Interviewer: The target is a DUF2190 family protein: MAMKTVKDSNLPIFVKQVEVPAGTKTGAFVVVGSIRGLAIQDARVGENGKSYVTVDTAAYIRIDGVAEAFAVGAPVYVKTDGSFTGTATGNTAVGYTDREKPAVAGKLFVQLTPGVTA

The starting nanobody is: EVQLVESGGGLVQPGGSLRLSCAASGRTSSTIGMGWYRQAPGKGRELVAGILIIGGRTGYADSVKGRFTISRDNAKNTLYLQMNSLRPEDTAVYYCAFSVRREDDGEYYIKQYWGQGTLVTVSS

This is the structural model for those sequences.
Amino acid sequence: MAMKTVKDSNLPIFVKQVEVPAGTKTGAFVVVGSIRGLAIQDARVGENGKSYVTVDTAAYIRIDGVAEAFAVGAPVYVKTDGSFTGTATGNTAVGYTDREKPAVAGKLFVQLTPGVTA
Amino acid sequence: EVQLVESGGGLVQPGGSLRLSCAASGRTSSTIGMGWYRQAPGKGRELVAGILIIGGRTGYADSVKGRFTISRDNAKNTLYLQMNSLRPEDTAVYYCAFSVRREDDGEYYIKQYWGQGTLVTVSS
């Protein structure tokens, strides 16, 4: 069976506008309901007077200093302090890692997954 | 770099109140979230309260809900923990932590920074 590759296009399927506090900067990590990702621009004021950023919900990110071990394909969660863990309970799913990581402080790589999560 | 200094710990009677402060300095403009952890003797470090910068979502450990309040002052780059109705089991070293997005050699990453801790003792 031949699979056609969908070419990466100008479609903004992974980019969402999200209301944020004024002064929010590029690189902020956004968690608003099921929307999770990195701000790719500084906040701009919309016509309604509220501030918005564009969020990349499918970014590939690196997290340093993570001591927890991860298997390839393991889900990754963000805690309410903005740190990351492999523990689901009480935390918000953000994506998965595509790389094994041993149980020593080091780099965790995360593929953010857009959409509704548990 | 980011440097965090906690203050406000001390000895307090059960039922009393304390307010912890965490002064942050250095490159904090890309902070994602902040939290207070505690570590009692012989126990692991646990997150007791956290706040995400975007969305303002806060979270508390069940053991402190209704008694502790996390807050921040962006102008002073300071994180607070208001601790009310303190109990002997709240005795611990309290640490603040910031999760900060960094850029190094054109790569972006997220790193957690820690303070040195401040001791809270709740006893008669």

Designer: Every structure and outcome here is predicted, and none is measured.

Interviewer: What follows from changing binder glycine 33 to tryptophan, glycine 50 to asparagine, glycine 59 to alanine and serine 99 to glutamate?

Designer: The calculation disfavors this variant. Ser99 originally hydrogen-bonds to the target backbone at Asp81, Gly82 and Ser83, and the glycines graze that region. No reliable pose emerges, but tryptophan may crowd it and glutamate may repel Asp81.

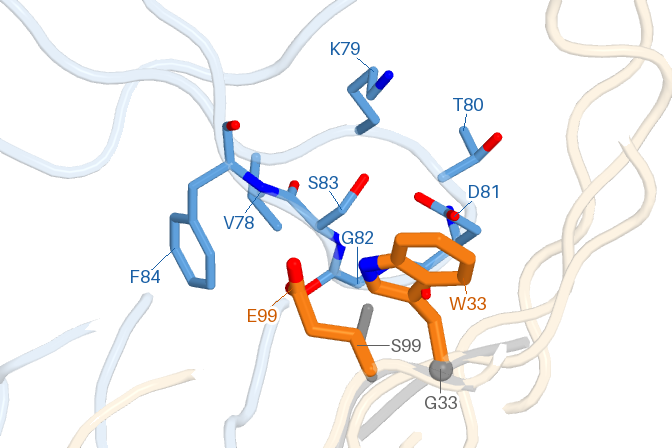
Serine 99 to glutamate and glycine 33 to tryptophan, overlaid on the earlier pose near target Asp81, with old side chains gray, new ones orange and target residues blue. Only one of the repeated predictions is pictured each time, with dashes for its possible hydrogen bonds; the description keeps to bonds found in a majority of the models.

Interviewer: And glycine 50 to aspartate, glycine 55 to tyrosine, tyrosine 109 to aspartate and isoleucine 110 to threonine?

Designer: Binding is less likely, by the model. Beforehand, binder Tyr109 rests against target Arg62 and Asp64, and Ile110 against target Ile63 and Phe84. Smaller, polar replacements may sacrifice that packing, though their placement is uncertain.

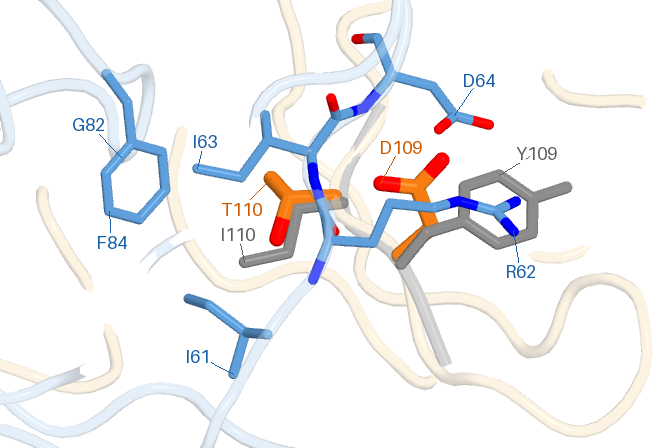
Isoleucine 110 to threonine and tyrosine 109 to aspartate, overlaid near target Arg62 and Phe84.

Interviewer: What about glycine 50 to arginine, glycine 55 to arginine, tyrosine 108 to aspartate and tyrosine 109 to serine?

Designer: That variant is disfavored, with no dependable pose. It removes two rings near target Arg62 and puts long, charged side chains where glycines skim the target. Either change could hurt.

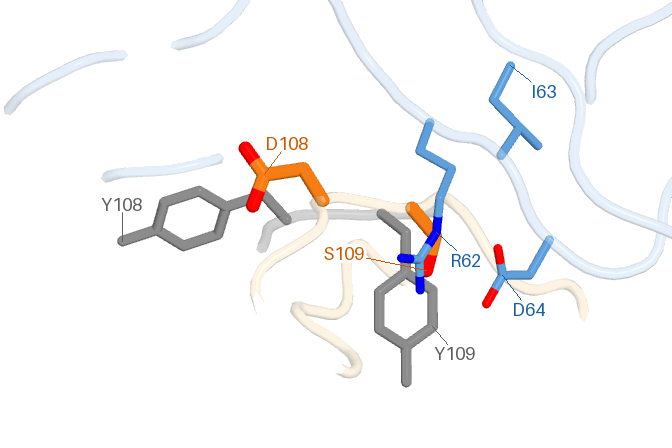
Tyrosine 109 to serine and tyrosine 108 to aspartate, overlaid near target Arg62 and Asp64.

Interviewer: Methionine 34 to isoleucine, arginine 57 to threonine and tyrosine 109 to glycine?

Designer: The model finds this less likely to bind and cannot place it firmly. Binder Met34 originally bonds through its backbone to target Asp81, while Arg57 makes little contact. Losing the Tyr109 ring is a plausible cause, but it isn't isolated.

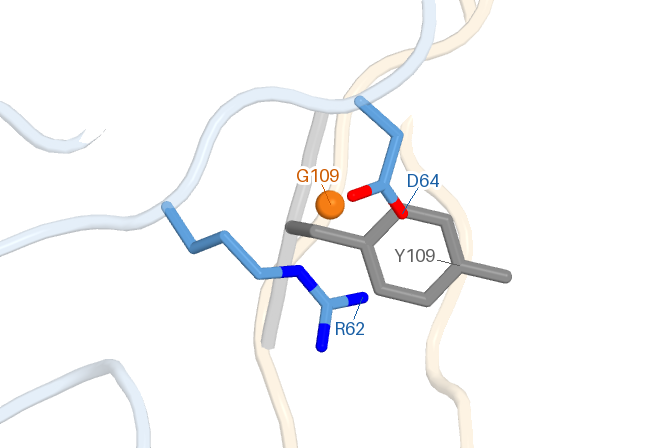
Tyrosine 109 to glycine beside target Arg62 and Asp64.

Interviewer: How does isoleucine 110 to alanine fare alone?

Designer: It is disfavored by the calculation. Ile110, in the binder's CDR3 loop, pairs its backbone with target Arg62 and Asp64. Alanine could keep those bonds, yet the pose becomes uncertain, suggesting that hydrophobic packing against target Ile63 and Phe84 matters.

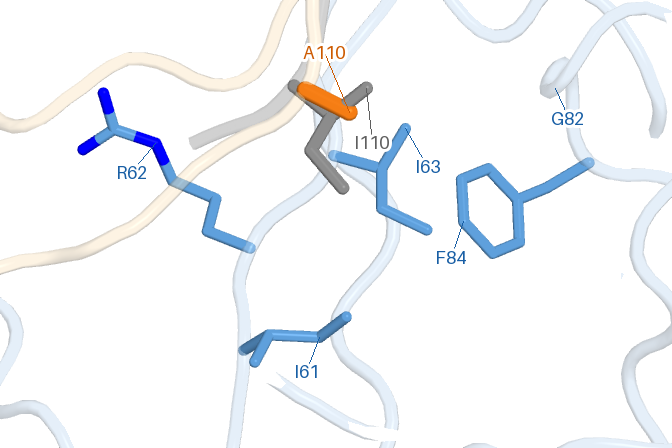
Isoleucine 110 to alanine beside target Ile63 and Phe84.

Interviewer: And glycine 33 to serine, isoleucine 51 to asparagine and tyrosine 108 to phenylalanine?

Designer: These make binding less likely, by the model. Binder Ile51 shares a backbone hydrogen bond with target Thr80, and the other two hardly reach the target. With no trustworthy new pose, the contacts don't explain the result.

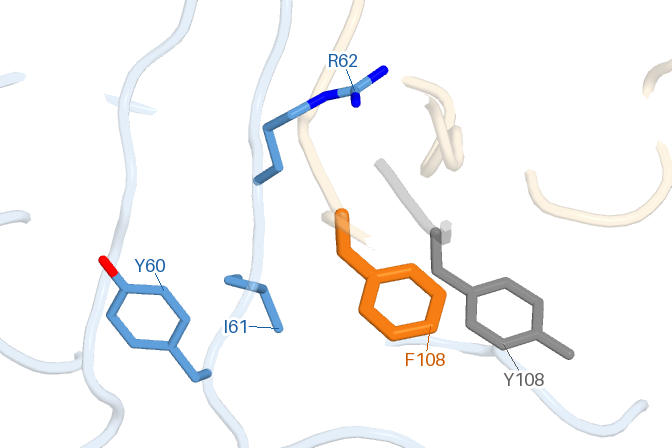
Tyrosine 108 to phenylalanine, overlaid near target Arg62.

Interviewer: What of threonine 58 to asparagine, tyrosine 109 to methionine and isoleucine 110 to proline?

Designer: The calculation disfavors them and leaves the pose unresolved. Proline lacks a backbone amide hydrogen, so it may disrupt the pairing of binder position 110 with target Arg62 and Asp64.

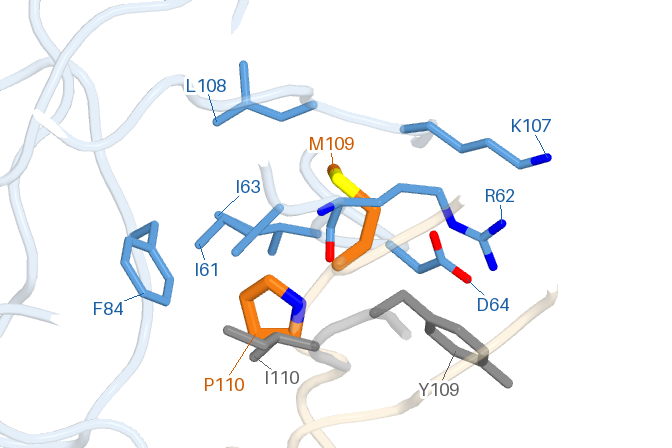
Isoleucine 110 to proline and tyrosine 109 to methionine, overlaid near target Arg62 and Asp64.

Interviewer: Glycine 35 to tyrosine, glycine 50 to leucine and serine 99 to asparagine?

Designer: This is disfavored, so the starting nanobody remains the best design so far. All three small residues lie near target Asp81. Larger ones may not fit, though there is no reliable pose to confirm it.

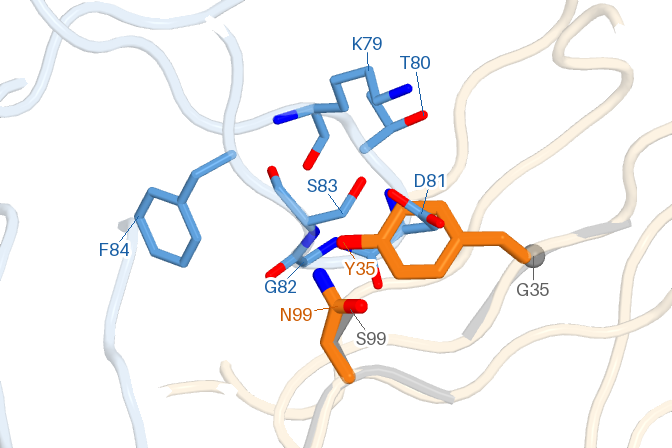
Serine 99 to asparagine and glycine 35 to tyrosine, overlaid near target Asp81.

Interviewer: What about isoleucine 54 to valine, glycine 55 to phenylalanine and tyrosine 109 to histidine?

Designer: The calculation favors this variant, which becomes the best design so far. In CDR2, Val54 keeps contact with target Val20 and Val30 but gives up Thr24 and Ala28. Where glycine only grazes the surface, Phe55 covers target Val20, Pro21 and Val32. Binder His109 hydrogen-bonds to target Arg62 and Asp64. Either the hydrophobic cover or the new bonds could account for the gain.

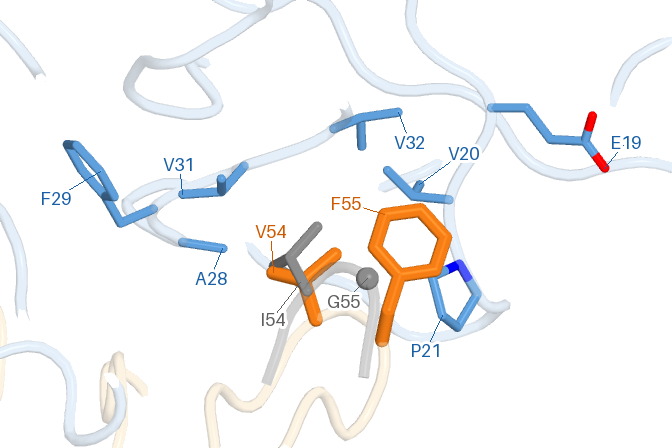
Isoleucine 54 to valine and glycine 55 to phenylalanine beside target Val20, Pro21 and Val32.

Interviewer: On that design, what does glycine 59 to leucine do?

Designer: It makes binding far less likely, by the model. Gly59 just brushes target Thr80, and with leucine no convincing pose remains. A greasy side chain may be a poor match for this polar loop.

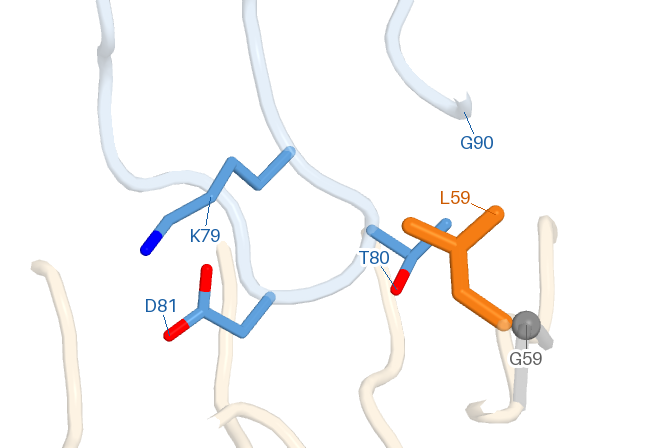
Glycine 59 to leucine, overlaid near target Thr80.

Interviewer: And valine 54 to methionine, phenylalanine 55 to glycine, tyrosine 108 to aspartate and isoleucine 110 to serine?

Designer: They are strongly disfavored, leaving the binder's placement uncertain. The variant removes the ring lying on target Pro21 and the isoleucine lying on target Phe84, probably eroding two hydrophobic patches at once.

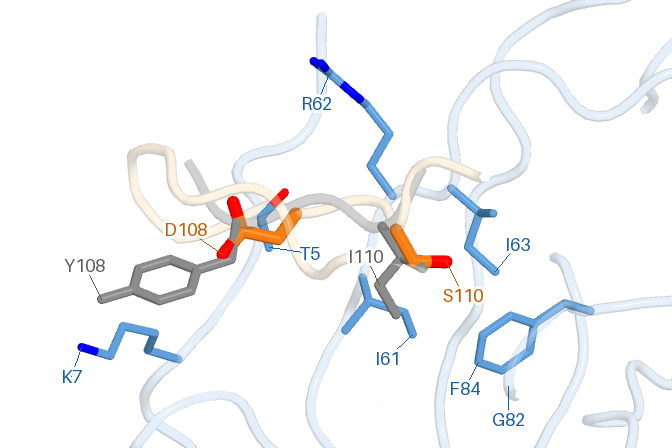
Isoleucine 110 to serine and tyrosine 108 to aspartate, overlaid near target Arg62 and Phe84.

Interviewer: Isoleucine 32 to threonine?

Designer: By the model, this is much less likely to bind. Ile32, in CDR1, sits against target Phe29 and Gly82. Threonine, which yields no clear pose, is similarly branched but smaller and polar, so this spot appears to need nonpolar bulk.

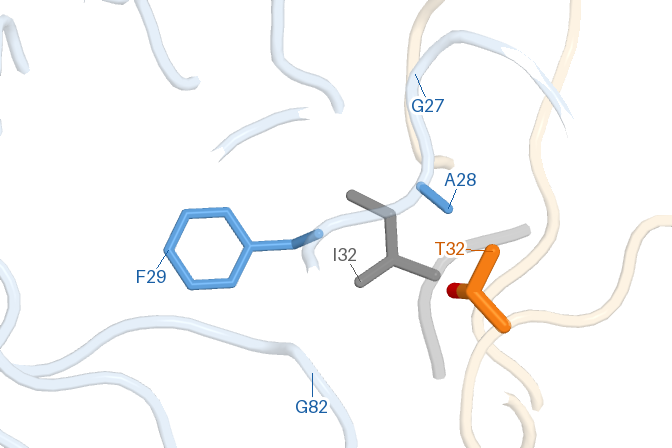
Isoleucine 32 to threonine beside target Phe29 and Gly82.

Interviewer: How about valine 54 to phenylalanine?

Designer: The calculation strongly disfavors it and finds no secure placement. Valine and isoleucine both fit against target Val20 and Val30, so the rigid ring is probably too large.

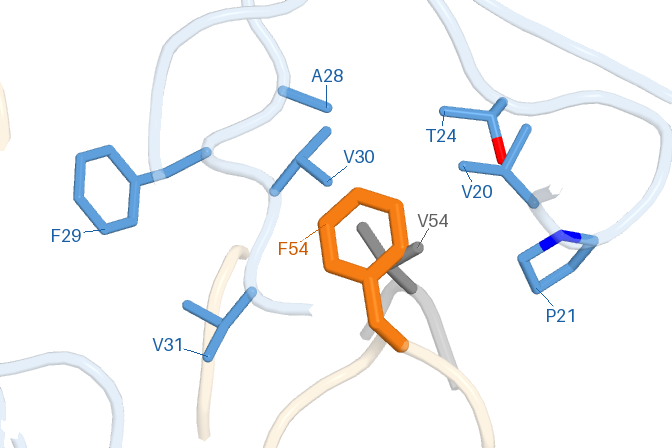
Valine 54 to phenylalanine beside target Val20 and Val30.

Interviewer: And glycine 50 to proline?

Designer: It is heavily disfavored, with no settled pose. Gly50 scarcely contacts the target, but its neighbors Ile51 and Leu52 form backbone bonds with target Thr80. Proline may distort that binder strand.

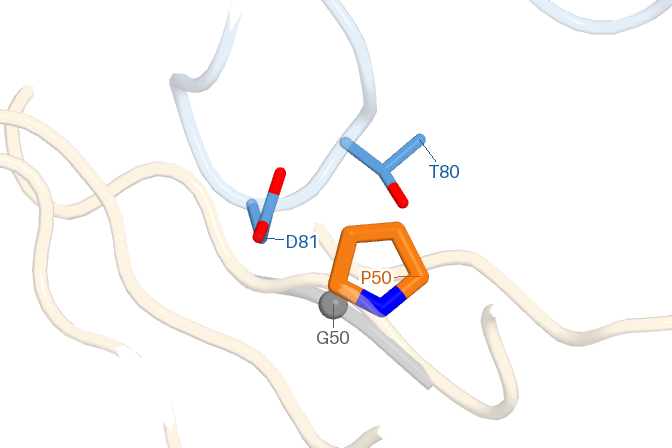
Glycine 50 to proline, overlaid near target Thr80 and Asp81.

Interviewer: What of isoleucine 32 to lysine, methionine 34 to glutamine and arginine 101 to lysine?

Designer: The model rates binding far less likely and offers no reliable contacts. Lys101 keeps the charge that sits by target Gly27, whereas Lys32 replaces a nonpolar partner of target Phe29 with a charged one. The latter is the natural suspect, given the threonine result.

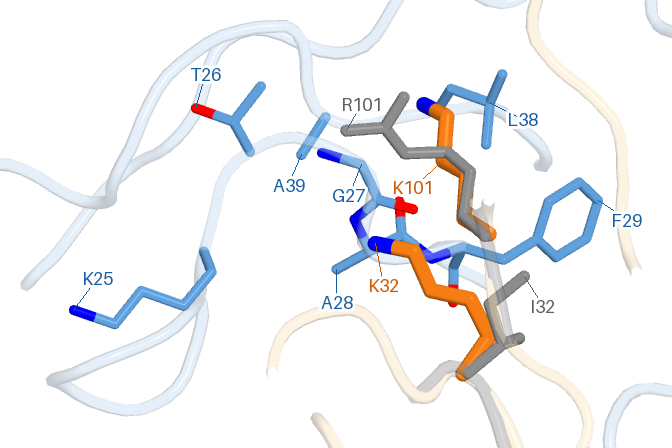
Isoleucine 32 to lysine and arginine 101 to lysine, overlaid near target Gly27 and Phe29.

Interviewer: And phenylalanine 55 to glutamine, glycine 59 to aspartate, arginine 101 to glycine and histidine 109 to tyrosine?

Designer: This variant is strongly favored and becomes the best design so far. Gln55 trades the ring's contacts for target Val31. Asp59 rests on target Thr80, suggesting that size alone doesn't explain the leucine result. Tyr109 replaces histidine's hydrogen bonds with packing against target Arg62 and Asp64.

Gly101 nearly lets go of target Gly27, while the unedited binder Tyr108 now lies against that residue, hydrogen-bonds to its backbone and gains a backbone bond with target Lys4. Removing arginine may make room for Tyr108, but no single edit can take the credit.

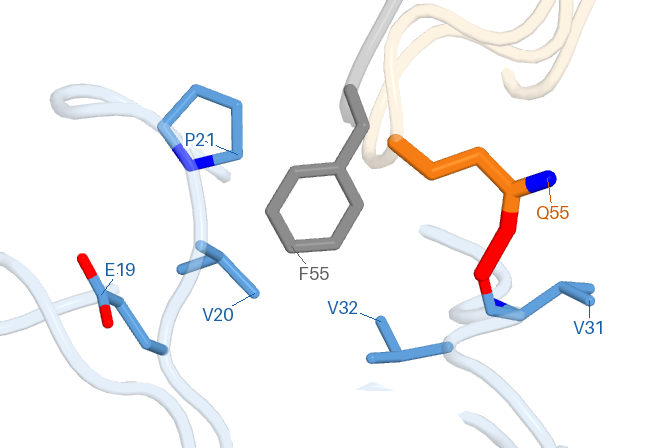
Phenylalanine 55 to glutamine beside target Val20, Pro21 and Val31.

Interviewer: From there, what does serine 29 to tyrosine do?

Designer: Binding becomes more likely, by the model, and the edit is kept. Serine only grazes target Lys25, whereas tyrosine reaches from CDR1 to target Met3 and Thr26. That broader contact seems to outweigh two framework losses: the hydrogen bond from Tyr37 to target Ser83, and the packing of Leu47 against target Lys79.

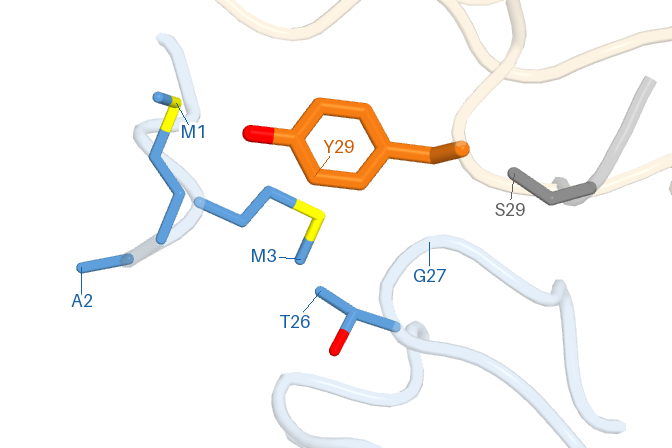
Serine 29 to tyrosine near target Met3 and Thr26, with the old binder overlaid on the new pose.

Interviewer: Which design is best overall?

Designer: That one, which the calculation favors far above the start. It carries serine 29 to tyrosine, isoleucine 54 to valine, glycine 55 to glutamine, glycine 59 to aspartate and arginine 101 to glycine.

Its sequence is: EVQLVESGGGLVQPGGSLRLSCAASGRTYSTIGMGWYRQAPGKGRELVAGILIVQGRTDYADSVKGRFTISRDNAKNTLYLQMNSLRPEDTAVYYCAFSVGREDDGEYYIKQYWGQGTLVTVSS

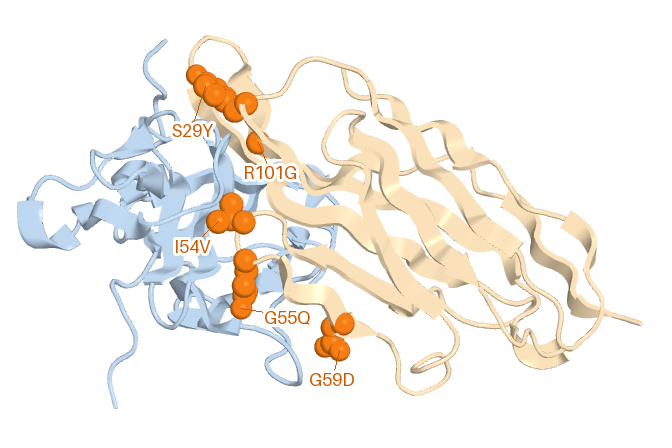
The final complex, with the target pale blue, the binder pale orange and side chains that differ from the start as orange spheres.

Interviewer: What does this target want from a binder?

Designer: The predictions favor branched hydrophobic residues at three binder positions: Ile32 against target Phe29, Val54 against target Val20 and Val30, and Ile110 against target Ile63 and Phe84. They also favor tyrosine at binder position 29, reaching target Met3 and Thr26. Single edits support all four.

Around these, the modelled interface uses backbone bonds from binder positions 34, 51, 52, 108 and 110. Binder Tyr37 and Gln112 hydrogen-bond to target Asp81, and binder Glu107 forms a salt bridge with target Arg62. A ring at binder position 109 and a small serine at 99 look useful, as does combining Gln55, Asp59 and Gly101, though that evidence comes from grouped edits.

In the binder, the predictions argue against polarity at 32, an aromatic ring at 54, proline at 50, leucine at 59 and trimming Ile110. More tentatively, they favor keeping glycine at 33, 35 and 50, where the target's Asp81 loop comes close.